The starting design is a nanobody that finds no reliable way of sitting on its target, a DUF1311 domain-containing protein from an unclassified Brevundimonas. Every structure and binding verdict here comes from computation, not experiment. Residues are numbered sequentially along each chain, not by an antibody scheme.

Target sequence: MPVLASLLFGAALMQEKSNLSAAYDACLARARGITVEVRACTSQEHRRQDSRLNATYRELMRRLPESRRAGLRDAQRAWIAFREAECDYRGEQQGGGTLQAVIIDSCWLSFTAERADQLQHALEFEREYGD

Starting nanobody: QVQLVESGGGSVQAGGSLRLSCAASGQYLFGFTLGWFRQAPGKEREGVAALNLGDGTTYYADSVKGRFTVSLDNAKNTVYLQMNSLKPEDTALYYCAATGGSLIEDLDDDDFLYWGQGTQVTVSA

The first step makes N52Y in CDR2 and L113K in CDR3, and the nanobody is predicted to bind better. It now has a defined pose, with Y52 lying against the target's D50 and hydrogen-bonding to it, while K113 forms a salt bridge with the target's E84. Both suit acidic partners, though their separate shares are unknown. This becomes the best design so far.

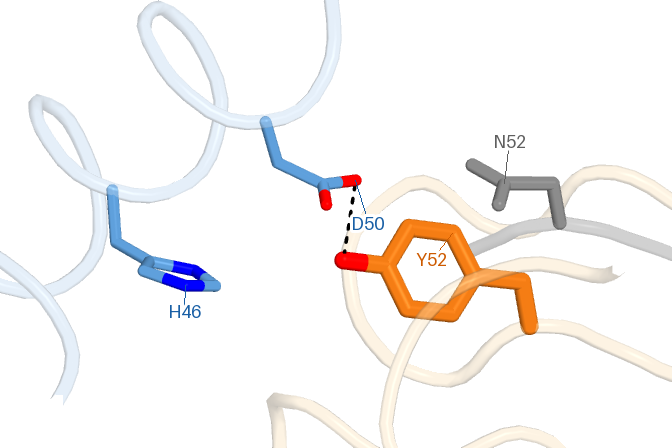
N52Y beside the target's H46 and D50, with the old side chain in gray, the new one in orange and target residues in blue. Here and below, any dashes link polar atoms that lie close in one sampled model; the text follows the consensus of the predictions, so the two can differ.

With F32Y in CDR1 and E105D in CDR3, predicted binding is about the same. Y32 keeps the phenylalanine's contacts with the target's E84 and W108 and adds a hydrogen bond to E84. The binder's shortened acid at 105 still pairs with the target's R73. These conservative substitutions largely preserve the existing contacts, and neither is kept.

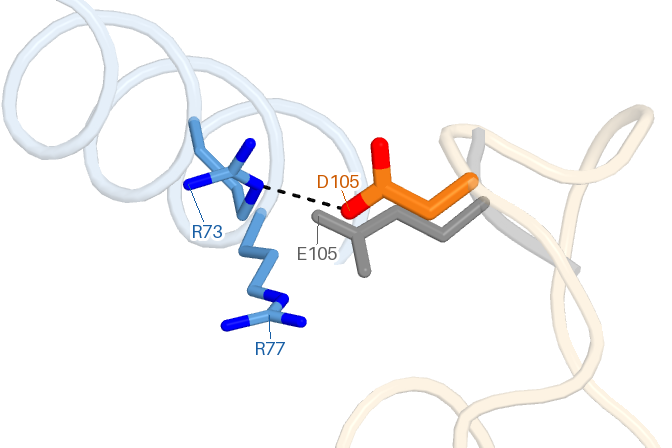
E105D near the target's R73 and R77.

Combining F30Y in CDR1 with Y52G in CDR2 leaves the prediction essentially unchanged. F30 touches the target's H46 and D105, whereas Y30 touches S43 and H46. Glycine at 52 gives up the interactions with the target's D50, so either these matter little here or Y30 compensates. The pair is not carried forward.

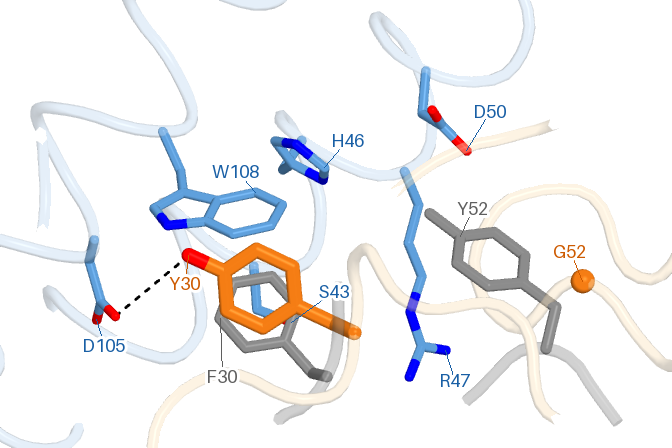
F30Y and Y52G among the target's S43, H46, R47, D50, D105 and W108.

G31L, alone in CDR1, is predicted to bind far better. Glycine only grazes the target's H46 and W108, but leucine rests against both rings, probably filling an empty space with nonpolar surface. CDR3 also gains contacts: the G100 backbone hydrogen-bonds to the target's R83, S102 bonds to its D50, and L103 meets its Y57. Some packing by the binder's F30, Y52 and I104 is lost. L31 joins the best design so far.

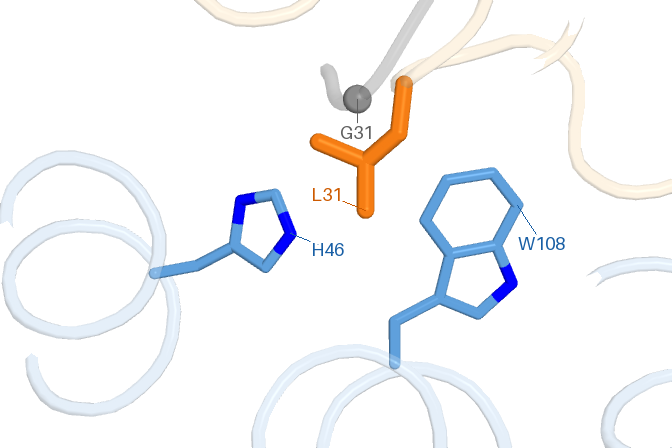
G31L next to the target's H46 and W108.

The next step, I104D in CDR3, is predicted to bind far worse. The binder's isoleucine has no lasting contact, while the aspartate hydrogen-bonds to the target's Y57 and forms a salt bridge with its R73. However, the pose shifts, S102 loses its bonds to the target's D50 and N54, and F32 leaves its E84. The new polar contacts seem to come at the expense of more useful ones, and the isoleucine stays.

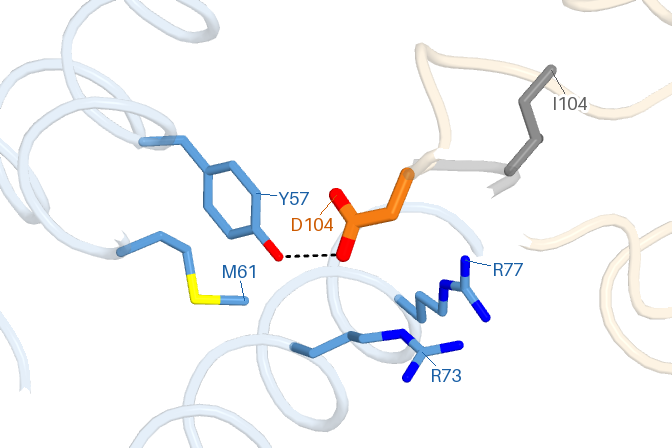
I104D near the target's Y57, R73 and R77, with the old binder laid onto the new pose.

F32Y together with D110S in CDR3 gives a design predicted to bind worse. Y32 again adds a hydrogen bond to the target's E84, and position 110 only brushes its R77 with either side chain. Elsewhere, the binder's L103 and E105 lose hold of the target's R58. That loss, or the removal of an acid near an arginine, may explain the decline. Both substitutions are dropped.

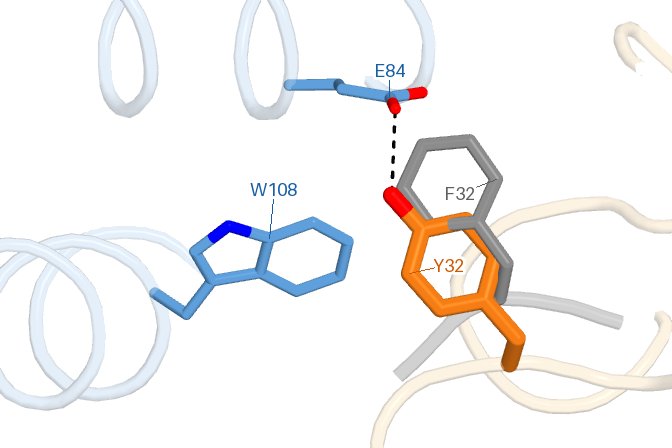
F32Y beside the target's E84 and W108.

When F32Y is paired with I104D, the nanobody is also predicted to bind worse. The binder's D104 reaches the target's Y57, R73 and R77, but the pose moves, breaking the bonds from S102 to the target's D50 and N54 and from G100 to its R83. Y32 holds on to the target's E84, which may be why the decline is milder than with I104D alone. The best design so far is unchanged.

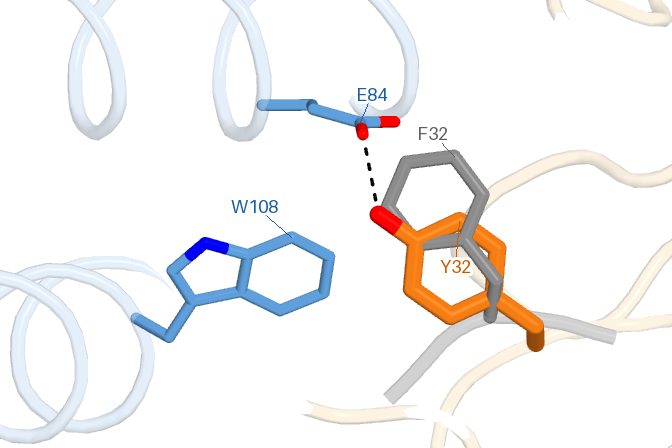
F32Y with the target's E84 and W108.

S102R in CDR3 is predicted to bind far worse. The small serine hydrogen-bonds to the target's D50 and N54, whereas arginine merely leans on N54 and forms no salt bridge with D50. The neighbouring G100 and L103 lose their contacts with the target's R83 and Y57, respectively. The site appears too tight for a long side chain, so serine remains.

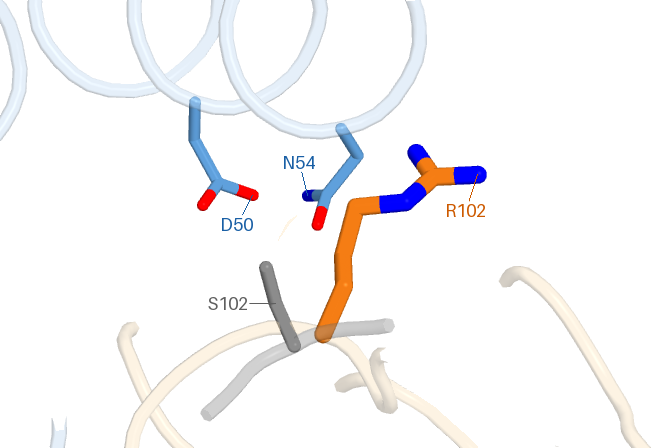
S102R at the target's D50 and N54.

After S102A and D110G, both in CDR3, the design is predicted to bind worse. Alanine lacks the hydroxyl that bonds to the target's D50 and N54, and it only skims N54 and I80. G110 loses the aspartate's faint contact with the target's R77, and the pose shifts. Small size alone seems insufficient at 102, although D110G may share the blame. Neither is retained.

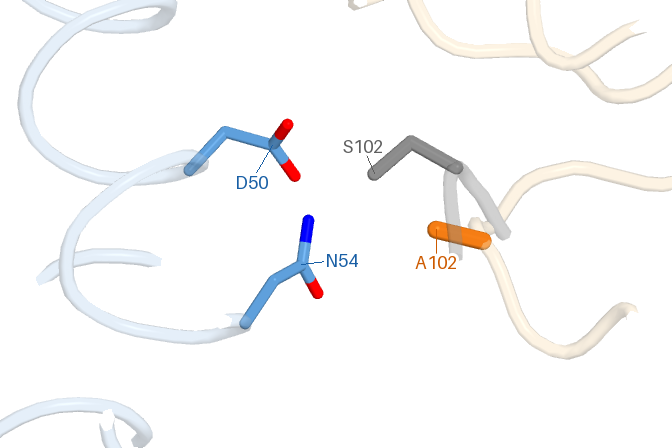
S102A facing the target's D50 and N54.

A step with F32N in CDR1 and D108Y in CDR3 is predicted to bind worse. N32 hydrogen-bonds to the target's D50 in place of the phenylalanine's packing against E84 and W108. The binder's Y108 touches the target's R77 but cannot keep the aspartate's salt bridge. In the shifted pose, L31 leaves the target's H46 and W108, a plausible source of the loss. The pair is set aside.

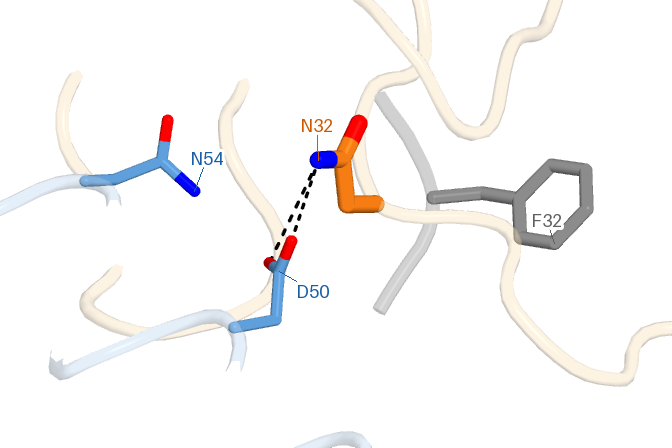
F32N near the target's D50 and N54, with the old binder laid onto the new pose.

With L31F in CDR1 and G101L in CDR3, the nanobody is predicted to bind better. F31 keeps the leucine's contacts with the target's H46 and W108 and extends to its D105. Where G101 scarcely meets the target's I80 and R83, L101 settles against R77 and I80. The added nonpolar contact apparently outweighs a lost salt bridge between the binder's D108 and the target's R77. Both enter the best design so far.

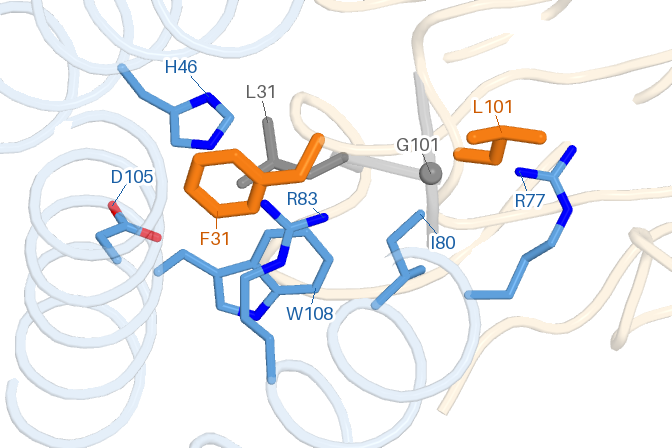
L31F and G101L among the target's H46, R77, I80, R83, D105 and W108.

Y28Q in CDR1 plus D108R in CDR3 yields a design predicted to bind better. Q28 still touches the target's I104 but lacks the tyrosine's hydrogen bond to its D88. The binder's position 108 has no persistent contact before or after, and its Q27 loses a backbone bond to the target's R39. The contacts do not explain this gain. Both substitutions are carried forward.

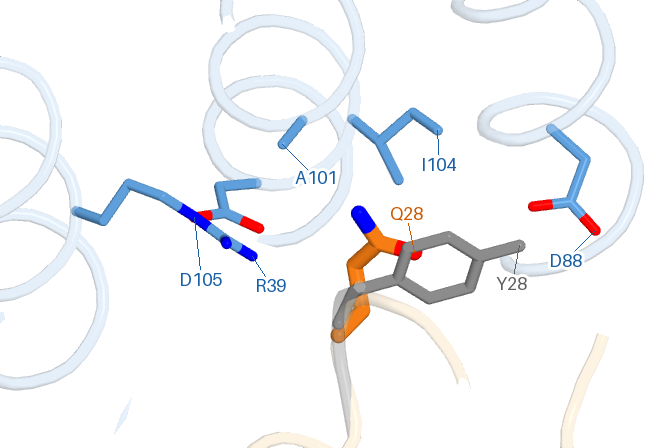
Y28Q near the target's R39, D88, A101, I104 and D105.

F31L and L101G restore earlier residues, and the result is predicted to bind far worse. L31 touches the target's H46 and D50 but not the D105 and W108 that F31 reaches. G101 gives up the target's R77 and I80, the pose shifts, and F32 leaves its E84. This supports the value of the larger side chains as a pair, and F31 and L101 stay.

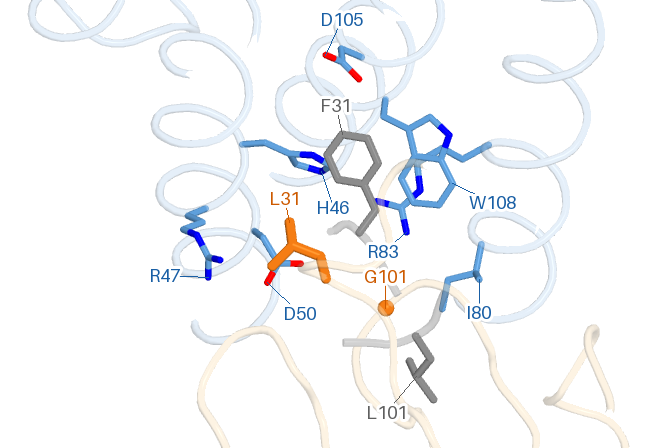
F31L and L101G among the target's H46, R47, D50, I80, R83, D105 and W108.

On its own, L103S in CDR3 is predicted to bind far worse. Leucine spans the target's N54, Y57 and R58. Serine still touches N54 and hydrogen-bonds to R58, but no longer covers Y57. A hydrogen bond seems a poor exchange for nonpolar contact with that ring and the arginine's stem, so leucine is retained.

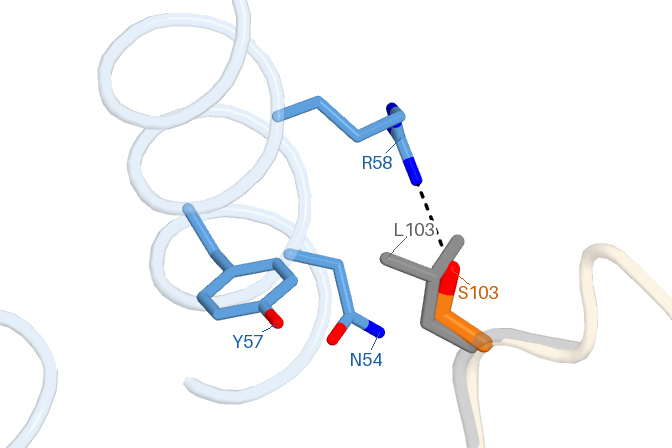
L103S against the target's N54, Y57 and R58.

The step combining F31A in CDR1 with T99V in CDR3 is predicted to bind far worse. Alanine keeps contact with the target's W108 but falls short of H46 and D105, and the binder's F32 and L101 also lose some packing. Neither residue at 99 engages the target steadily. The missing ring at 31 is the likelier cause, though V99 could affect the loop's shape. Neither is adopted.

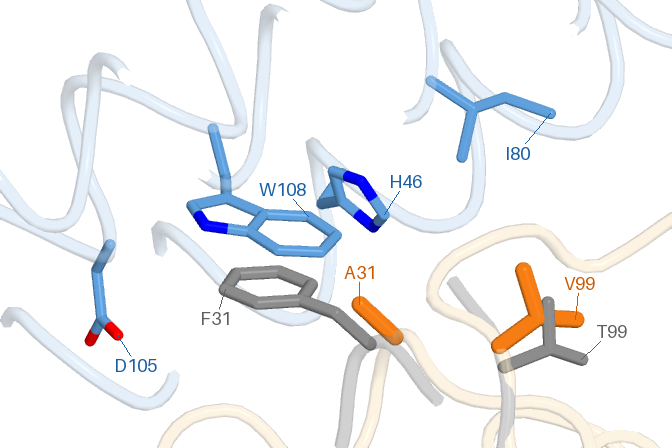
F31A and T99V with the target's H46, I80, D105 and W108.

F32Y with G54W in CDR2 produces a nanobody predicted to bind far worse. Y32 makes its usual hydrogen bond to the target's E84. W54 lies against the target's R47, replacing the glycine's backbone hydrogen bond to it. Since other designs carrying F32Y fare less badly, the bulky tryptophan is the main suspect, perhaps because the loop needs glycine's flexibility. Both are discarded.

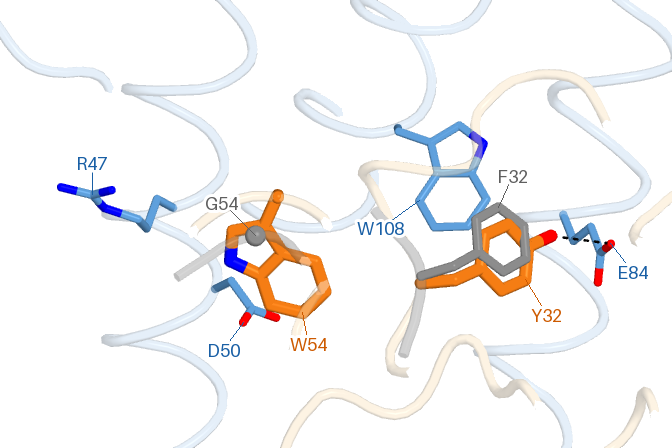
F32Y and G54W near the target's R47, D50, E84 and W108.

With Y52H in CDR2 and Y114S in CDR3, the design is predicted to bind worse. Histidine hardly reaches the target's D50, and serine loses the tyrosine's packing and hydrogen bond with its E84. The binder's L101 also leaves the target's R77, which now has the like-charged R108 of the binder close by. An earlier design tolerates losing Y52, so Y114S may matter more. Both tyrosines stay.

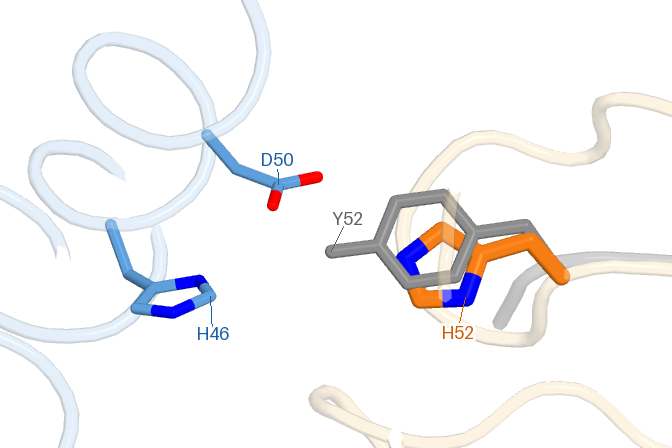
Y52H beside the target's H46 and D50.

The best design overall carries Y28Q, G31F, N52Y, G101L, D108R and L113K. It is predicted to bind far better than the start, with a confidently modelled interface on the target's helices.

Final nanobody: QVQLVESGGGSVQAGGSLRLSCAASGQQLFFFTLGWFRQAPGKEREGVAALYLGDGTTYYADSVKGRFTVSLDNAKNTVYLQMNSLKPEDTALYYCAATGLSLIEDLRDDDFKYWGQGTQVTVSA

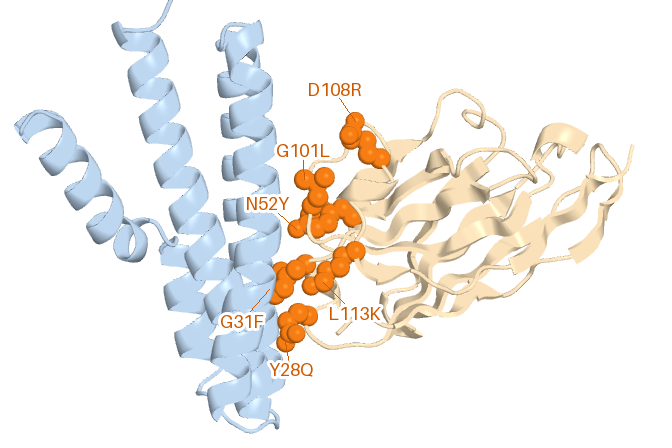
The whole final complex, with the target in pale blue, the binder in pale orange and side chains that differ from the start as orange spheres.

Against this target, the predictions favor nonpolar coverage supported by well-placed hydrogen bonds. In CDR1, they favor a large hydrophobic residue at 31 over the target's H46 and W108, and an aromatic at 32 against its E84 and W108. In CDR3, they favor leucine at 103 across the target's N54, Y57 and R58, and a small hydroxyl at 102 for its D50 and N54. Leucine at 101, against the target's R77 and I80, is supported only together with F31. Around these, the binder's K113 and Y114 engage the target's E84, Y52 meets D50, D111 pairs with R77, and the backbones of G54 and G100 bond to R47 and R83, respectively.

The predictions disfavor shrinking the binder's 31 or 103, adding bulk at 102 and probably at 54, and placing an acid at its 104. Extra salt bridges and hydrogen bonds bring no predicted benefit when these central contacts are lost in exchange.